# Antibody Fv variants against a ribonuclease P protein component

The target was the protein component of ribonuclease P from Chromatiales, possibly a single domain of it. Ribonuclease P is the enzyme that trims the 5′ leader from precursor tRNA.

Target sequence: MVLYRPNDLDRPRLGLAIAKKCARRAVERNRLKRLARESFRRAYYRLPAVDIVVLCAQGAPQESNQRLFDVLERAWAHIGTSSCVES

Starting Fv: VH: QVQLVQSGAEVKKPGASVKVSCKASGYTDTEYSMHWVRQAPGQRLEWMGDIDFEYDVPGYNQKFKGRVTITRDTSASTAYMELSSLRSEDTAVYYCARKYSFRIDSWGQGTLVTVSS VL: DIVMTQSPLSLPVTPGEPASISCRSRQSLVNSNGNIYLAWYLQKPGQSPQLLIYKGSNRFSGVPDRFSGSGSGTDFTLKISRVEAEDVGVYYCFQYLRKPSTFGGGTKLEIK

Here is the predicted structure of the unmutated complex.
Amino acid sequence: MVLYRPNDLDRPRLGLAIAKKCARRAVERNRLKRLARESFRRAYYRLPAVDIVVLCAQGAPQESNQRLFDVLERAWAHIGTSSCVES
Amino acid sequence: QVQLVQSGAEVKKPGASVKVSCKASGYTDTEYSMHWVRQAPGQRLEWMGDIDFEYDVPGYNQKFKGRVTITRDTSASTAYMELSSLRSEDTAVYYCARKYSFRIDSWGQGTLVTVSS
Amino acid sequence: DIVMTQSPLSLPVTPGEPASISCRSRQSLVNSNGNIYLAWYLQKPGQSPQLLIYKGSNRFSGVPDRFSGSGSGTDFTLKISRVEAEDVGVYYCFQYLRKPSTFGGGTKLEIK
Repeated sequence: MVLYRPNDLDRPRLGLAIAKKCARRAVERNRLKRLARESFRRAYYRLPAVDIVVLCAQGAPQESNQRLFDVLERAWAHIGTSSCVES
Repeated sequence: QVQLVQSGAEVKKPGASVKVSCKASGYTDTEYSMHWVRQAPGQRLEWMGDIDFEYDVPGYNQKFKGRVTITRDTSASTAYMELSSLRSEDTAVYYCARKYSFRIDSWGQGTLVTVSS
Repeated sequence: DIVMTQSPLSLPVTPGEPASISCRSRQSLVNSNGNIYLAWYLQKPGQSPQLLIYKGSNRFSGVPDRFSGSGSGTDFTLKISRVEAEDVGVYYCFQYLRKPSTFGGGTKLEIK
């Protein structure tokens, strides 16, 4: 799950809230964090100036890397269209 | 306050590469971007690209497509700009500049790169 | 690329008199957050650029109050209420809303 709000900066920022109740093993939490960071880095210049928090949804540790990437990419695209680049 | 110190002047032949360094002294925060701007003799300033120092995300001016690589080393508080396949028109002073919030307010002293046969 | 057009290219000014420099962008520099992504720089002879104005009208720390920035959308102005000899150099407007960030062509301010 991805939450976001406008910030007063000129760059996006990423926060990660991977709770133990969602991913009990440290290996699982670190995997989800690395995935989220890498996905964010790939989307960076498509994102507006928002503060973003990525939360662990139930079942996320059991999902494949590709599925988690697909979910995150859809979230980034949604954030991008909400702050529309003018045409 | 914050000082940006760049590597020294370079003389290169066409086809070579150059790598310019830019060290930020007395500053350990990574919540900034480092920008690279060049100025050919008698010409306007030209933005080449940047790097978000915290997330290690470079961005490039497409004019330099594939010739510019911008990197950073957080432990050394240093950014690097490498320009490959040099041409005589790449002769310029190359500046680094730090952007924090809405301001590019700290500039390096500039590095003259001369490309001649 | 957002083309930035400055005028005049050369601006001879008598000391003590006002000066005005225009910058026009092909696209609006106001983001959806209401902020203006326009800055003004001075490059004195033989020096690195120095920041004068950011966010369209915000004077940078240490910049004399005779410098003011105004405008919004696509039309921007830098004013110097009373030119001093130390103000000599090339003035650049700069947009940082969209990559590539772009500079205007510059305005050379000279004392006549």

The site combined a charged loop (N7 to P12), neighbouring strand residues (P6, R13, L14), a largely aromatic helical face (F40, R41, Y44, Y45) and A49 in another loop. In the starting Fv, CDR-H2 lay against the helix and reached R11, while CDR-H3 and CDR-L1 met the charged loop.

All structures and binding effects described here were computed, and none was measured. Each variant was built on the baseline, the best design up to that point. Numbering is sequential along each chain, with binder residues marked VH or VL and target residues left unmarked.

## VH P58A / VL Y37F

VH P58A/VL Y37F was a better predicted binder than the start and became the baseline. Proline and alanine at VH 58 both only grazed Y45, and the ring at VL 37 still packed on D10 without its hydroxyl. Elsewhere, VH F102 gained a backbone hydrogen bond to D10, VL N33 bonded to the N7 backbone and VL S32 met S83, while VH Y55 lost its packing on L14. A better fit to the loop may explain the gain, but neither edit can be credited alone.

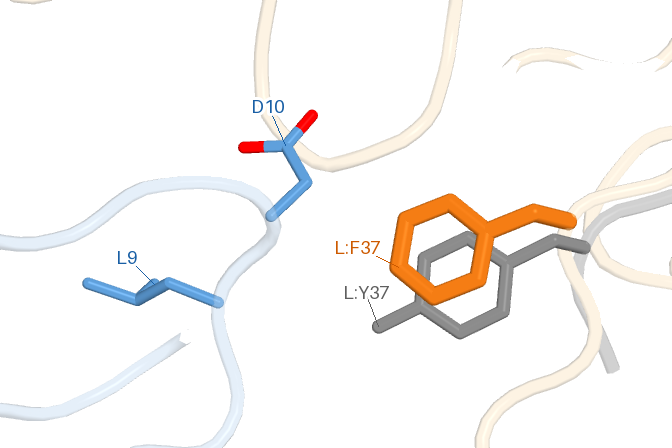
VL Y37F near L9 and D10, with the old side chain gray, the new one orange and target residues blue. Only one of the repeated predictions is pictured each time, with dashes for its possible hydrogen bonds; only those that persist from model to model count as bonds in the text.

## VH S101R

VH S101R was expected to enhance affinity and was carried forward. Serine had scarcely reached D10, whereas the long arginine packed on L9. VH Y55 also recovered its packing on L14, although VL S32 lost S83. The new positive charge sat close to R13, so the added packing presumably outweighed some repulsion.

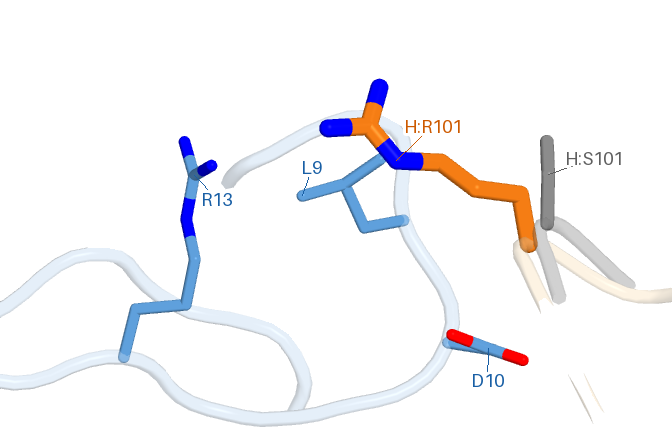
VH S101R with L9, D10 and R13.

## VH V57L / VH F102W

VH V57L/F102W was far less likely to bind, by the model, and was dropped. VH V57 had nestled against R41, Y44 and Y45, while VH F102 had covered D8, L9 and D10. The variant could not be placed reliably on the target, so its contacts were unknown. Either larger side chain may have crowded a close fit.

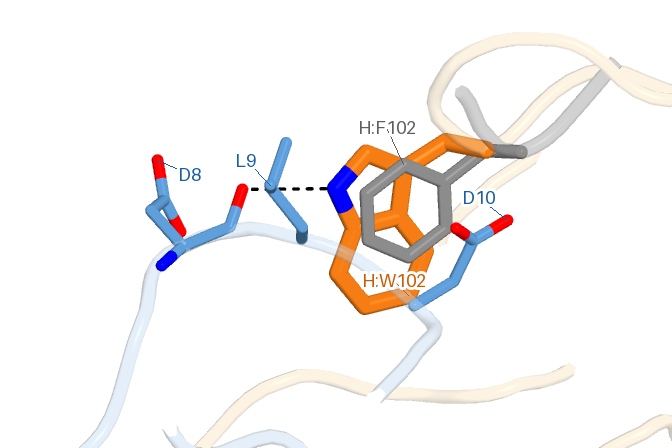
VH F102W beside D8, L9 and D10.

## VH Y55L / VL S32G

VH Y55L/VL S32G was a much poorer predicted binder and was discarded. The model gave no trustworthy arrangement of the complex. VH Y55 had bridged strand and helix, packing on R13, L14, F40 and Y44 and hydrogen bonding to the L14 backbone. Leucine lacks both its ring and its hydroxyl. VL S32 had only brushed V85, making the tyrosine the likelier loss.

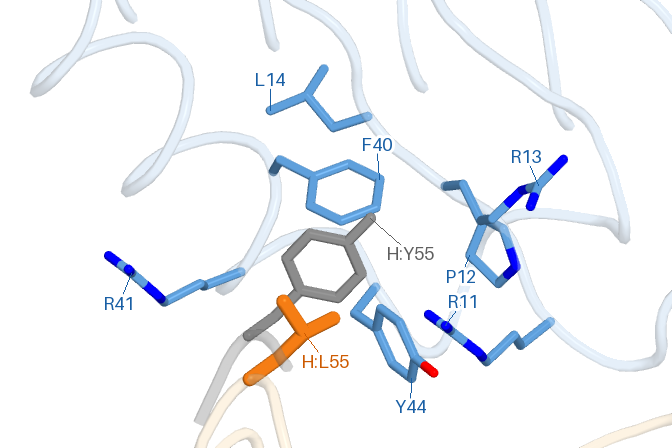
VH Y55L among R11 to L14, F40, R41 and Y44.

## VL N33W / VL N35R

VL N33W/N35R was expected to reduce affinity sharply and was not kept. VL N33 traded hydrogen bonds to the N7 and A49 backbones for tryptophan packing on P6. VL N35 had hydrogen bonded to D8, whereas arginine packed on it and bonded to the L9 backbone, without forming a salt bridge. VH F102 also lost its hold on D10, where VH K99 gained packing. The small amides seemed to suit this polar edge better than the bulky pair.

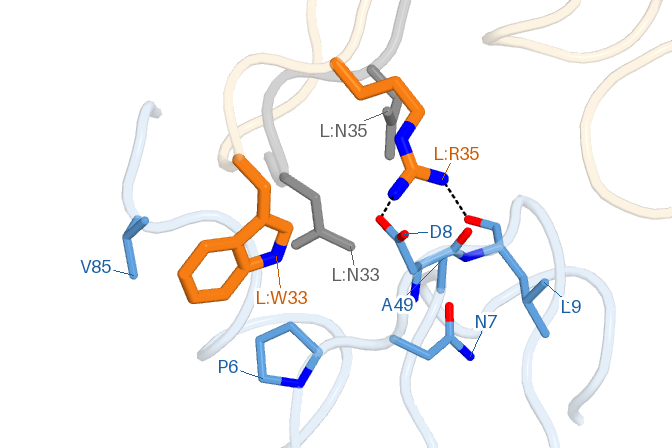
VL N33W/N35R with P6 to L9, A49 and V85.

## VH G59R / VL F37L

VH G59R/VL F37L was a poorer predicted binder, so the baseline stood. Arginine at VH 59 packed on Y45 in place of glycine's backbone hydrogen bond. Leucine at VL 37 no longer held D10, and VL N35 lost its bond to D8. New backbone bonds from VH Y55 and VH D56 to R41 apparently did not compensate.

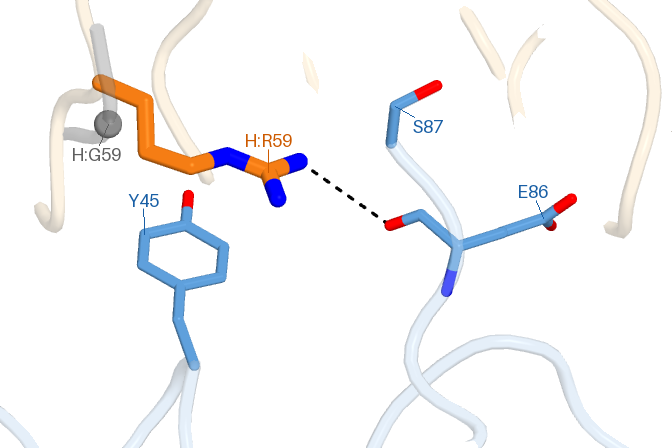
VH G59R near Y45, E86 and S87.

## VH V57F / VH K99S

With VH V57F/K99S, the model found binding much less likely, and the pair was rejected. Phenylalanine kept the backbone bond to Y45, but its packing moved from Y45 toward F40. Serine at VH 99 offered D10 a neutral hydrogen bond where lysine had made a salt bridge. The Fv shifted, costing VH Y55 its packing on L14 and VH F102 its backbone bond to D10. Extra bulk, lost charge or both could have been responsible.

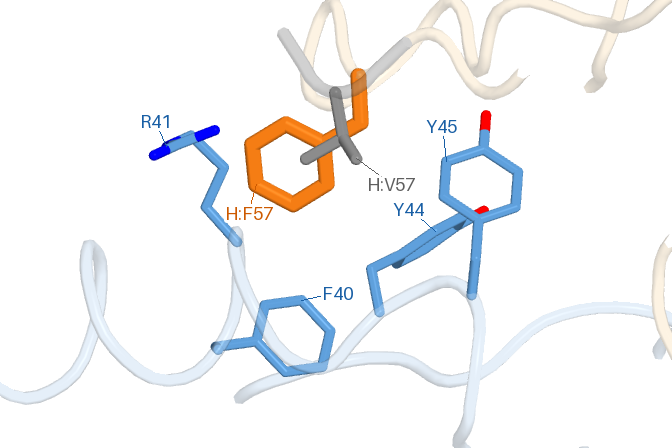
VH V57F against F40, R41, Y44 and Y45.

## VL N33F

VL N33F was expected to reduce affinity and was set aside. The ring packed on P6, P48 and A49 but could not replace asparagine's hydrogen bonds to the N7 and A49 backbones. VH Y55 and VH D56 again gained backbone bonds to R41. This lone edit suggested that satisfying the target's backbone mattered more here than adding hydrophobic surface, consistent with the earlier tryptophan variant.

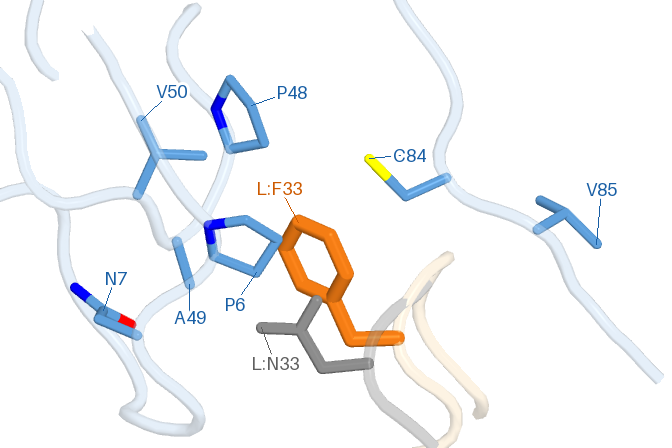
VL N33F with surrounding residues including P6, N7, P48 and A49.

## VH E31R / VH Y55W

VH E31R/Y55W was a far poorer predicted binder and went no further. Tryptophan packed on L14, R37, F40 and R41, giving up tyrosine's contacts with R13 and Y44 and its bond to the L14 backbone. VH R101 also lost L9. VH 31 made only slight contact before and after, but reversing its charge near R11 and R13 may have added repulsion.

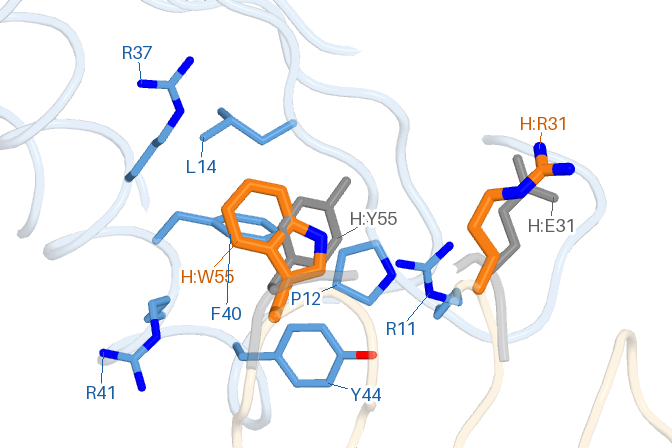
VH Y55W and VH E31R with residues including R11, L14, R37, F40 and Y44.

## VH D50Y / VH G59Y

By the model, VH D50Y/G59Y was less likely to bind, and it was not adopted. VH 50 switched its hydrogen bond and packing from Y45 to Y44, while VH 59 exchanged its backbone bond to Y45 for packing. VH V57 lost its grip on Y45, and VH F102 lost its backbone bond to D10. The added rings appeared to disrupt the polar network around Y45.

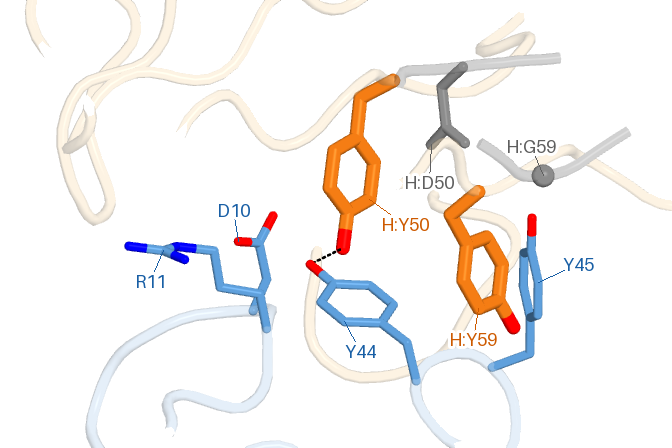
VH D50Y/G59Y near D10, R11, Y44 and Y45.

## VH I104M / VL Y96F

VH I104M/VL Y96F was expected to enhance affinity and became the new baseline. VH 104 made no persistent target contact as either residue. VL 96, which had made none as tyrosine, just grazed D10 as phenylalanine. These contacts did not explain the gain, though an indirect effect on the CDR3 loops was possible.

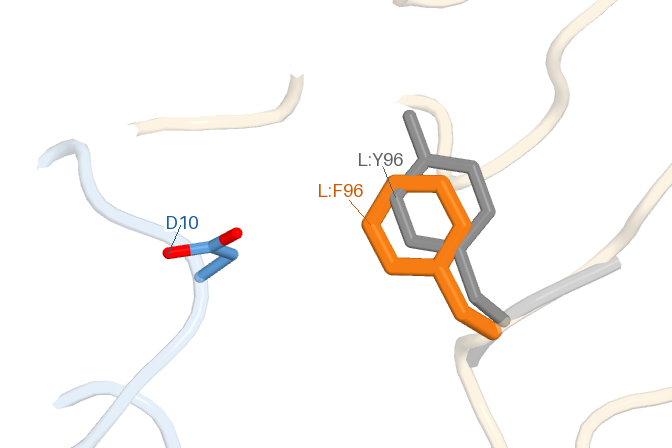
VL Y96F near D10.

## VH S33T / VL F60A

VH S33T/VL F60A left predicted affinity about the same, and the baseline was retained. Threonine added only a faint touch on Y44, and VL 60 had no stable target contact either way. VH Y55 lost the packing on R11 that it had in this baseline. Both edited positions seemed peripheral.

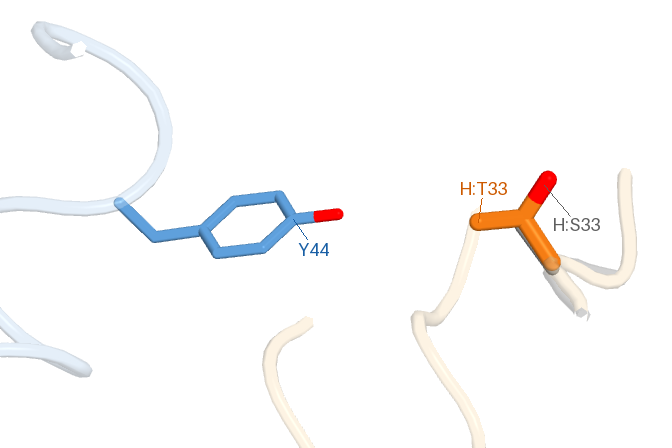
VH S33T beside Y44.

## VH G59L / VH F102N

VH G59L/F102N was expected to reduce affinity greatly and was abandoned. Leucine packed on Y44 and Y45 but lost glycine's backbone bond. Asparagine barely reached D8 and L9, whereas phenylalanine had packed on L9 and D10 and made a backbone bond to D10. The Fv moved, breaking the bonds from VH D50 and VH V57 to Y45 and bringing VH D50 near the like charge of D10. Both the helix and loop anchors appeared to suffer.

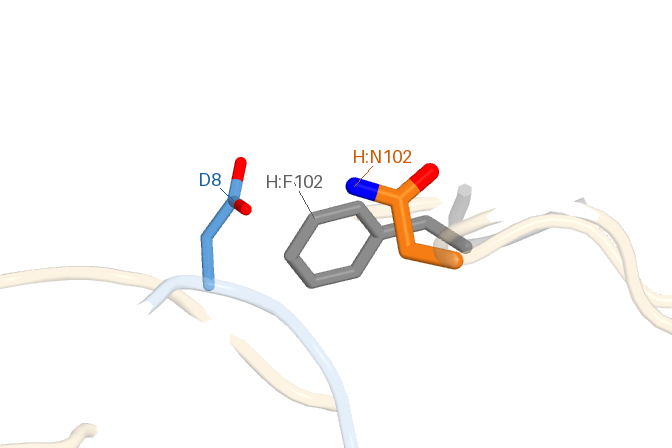
VH F102N near D8, with the old binder laid onto the new pose.

## VH D52Y / VH R101G

The model made VH D52Y/R101G far less likely to bind, and it was dropped. VH D52 had formed a salt bridge with R11 and both bonded to and packed on Y44. Tyrosine made only uncharged contacts with R11. VH E54 lost its own salt bridge to R11, and VH Y55 lost packing on R11 and R13. Glycine at VH 101 gave up L9. Weaker charge pairing and lost packing probably both contributed.

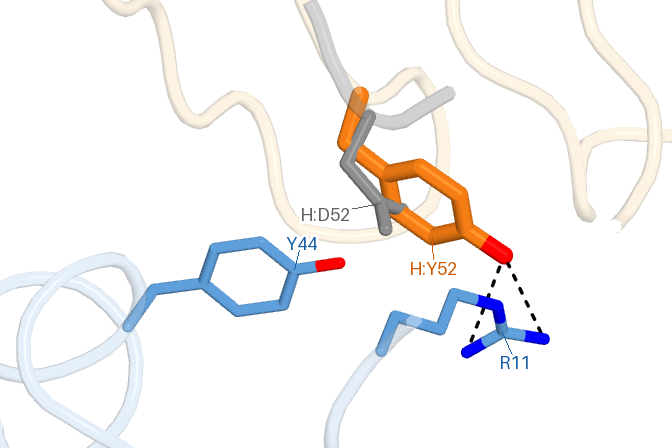
VH D52Y with R11 and Y44.

## VH E31D / VH F102Y

VH E31D/F102Y was a poorer predicted binder and was not retained. In this baseline, VH E31 formed salt bridges with R11 and R13, but the shorter aspartate hardly reached R11. Tyrosine at VH 102 kept the existing loop contacts, packed on D8 and added bonds to the D8 and L9 backbones. VH Y55 lost packing on R11. The missing salt bridges were the more obvious cost, though the tyrosine's own effect remained unresolved.

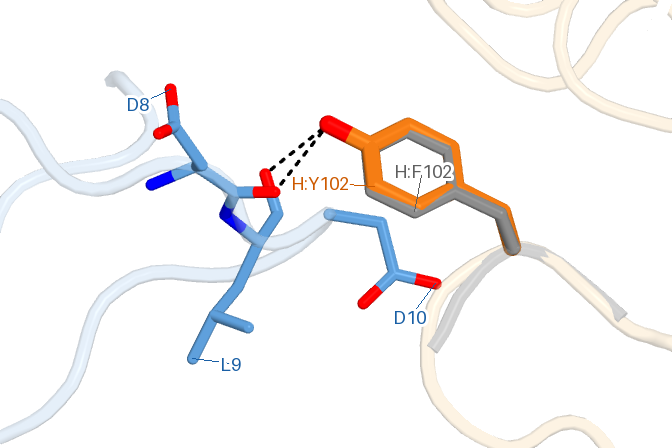
VH F102Y against D8, L9 and D10.

## VH D52S / VH Y55M

VH D52S/Y55M was expected to reduce affinity substantially, leaving the baseline in place. Serine still packed on Y44 but lost the hydrogen bond to it and the salt bridge with R11. Methionine kept F40 and Y44 and made a backbone bond to R41, but let go of R11, R13 and L14. Contact with the helix alone seemed insufficient at these positions.

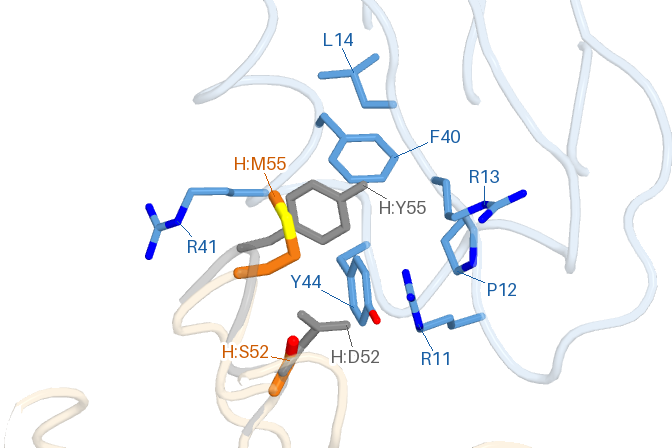
VH Y55M and VH D52S with R11 to L14, F40, R41 and Y44.

## VH R101Y / VL F37Y

VH R101Y/VL F37Y was less likely to bind, by the model, and was not kept. Tyrosine at VH 101 retained L9, packed on and bonded to R11, and removed the like charge near R13. The restored hydroxyl at VL 37 bonded to the L9 backbone while the ring stayed on D10. These apparently favorable contacts did not account for the decline.

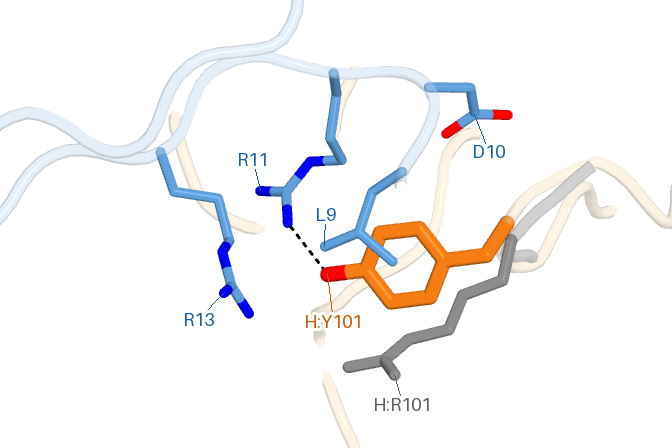
VH R101Y among L9, D10, R11 and R13.

## The final design

The best design carried VH P58A/S101R/I104M and VL Y37F/Y96F. It was a far better predicted binder than the start, with a confidently modelled interface.

Final Fv: VH: QVQLVQSGAEVKKPGASVKVSCKASGYTDTEYSMHWVRQAPGQRLEWMGDIDFEYDVAGYNQKFKGRVTITRDTSASTAYMELSSLRSEDTAVYYCARKYRFRMDSWGQGTLVTVSS VL: DIVMTQSPLSLPVTPGEPASISCRSRQSLVNSNGNIFLAWYLQKPGQSPQLLIYKGSNRFSGVPDRFSGSGSGTDFTLKISRVEAEDVGVYYCFQFLRKPSTFGGGTKLEIK

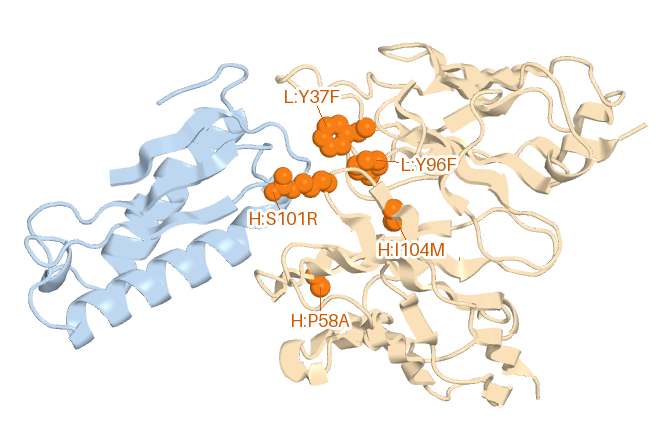
The whole final complex, with the target pale blue, the binder pale orange and side chains that differ from the start as orange spheres.

## What the target wants from a binder

At the strand and helix, the predictions favored tyrosine at VH 55, spanning R11, R13, L14, F40 and Y44 and bonding to the L14 backbone. Around Y45, they favored compact residues that preserved hydrogen bonds: VH D50, VH V57 and VH G59, with VL K99 packing alongside. The basic patch was best met by acids, with VH D52 and VH E54 on R11, and VH E31 long enough to reach R13 as well.

On the loop, the predictions favored VH K99 pairing with D10, phenylalanines at VH 102 and VL 37 packing on it, and VH R101 lying against L9. Small amides at VL N33 and VL N35 supplied bonds to the N7 and A49 backbones and to D8.

They argued against adding bulk around Y45, removing salt bridges, replacing VH Y55 and trading hydrogen bonds to the target's backbone for aromatic packing. Only VH S101R and VL N33F were tried alone, so the other preferences are inferences from paired edits and modelled contacts.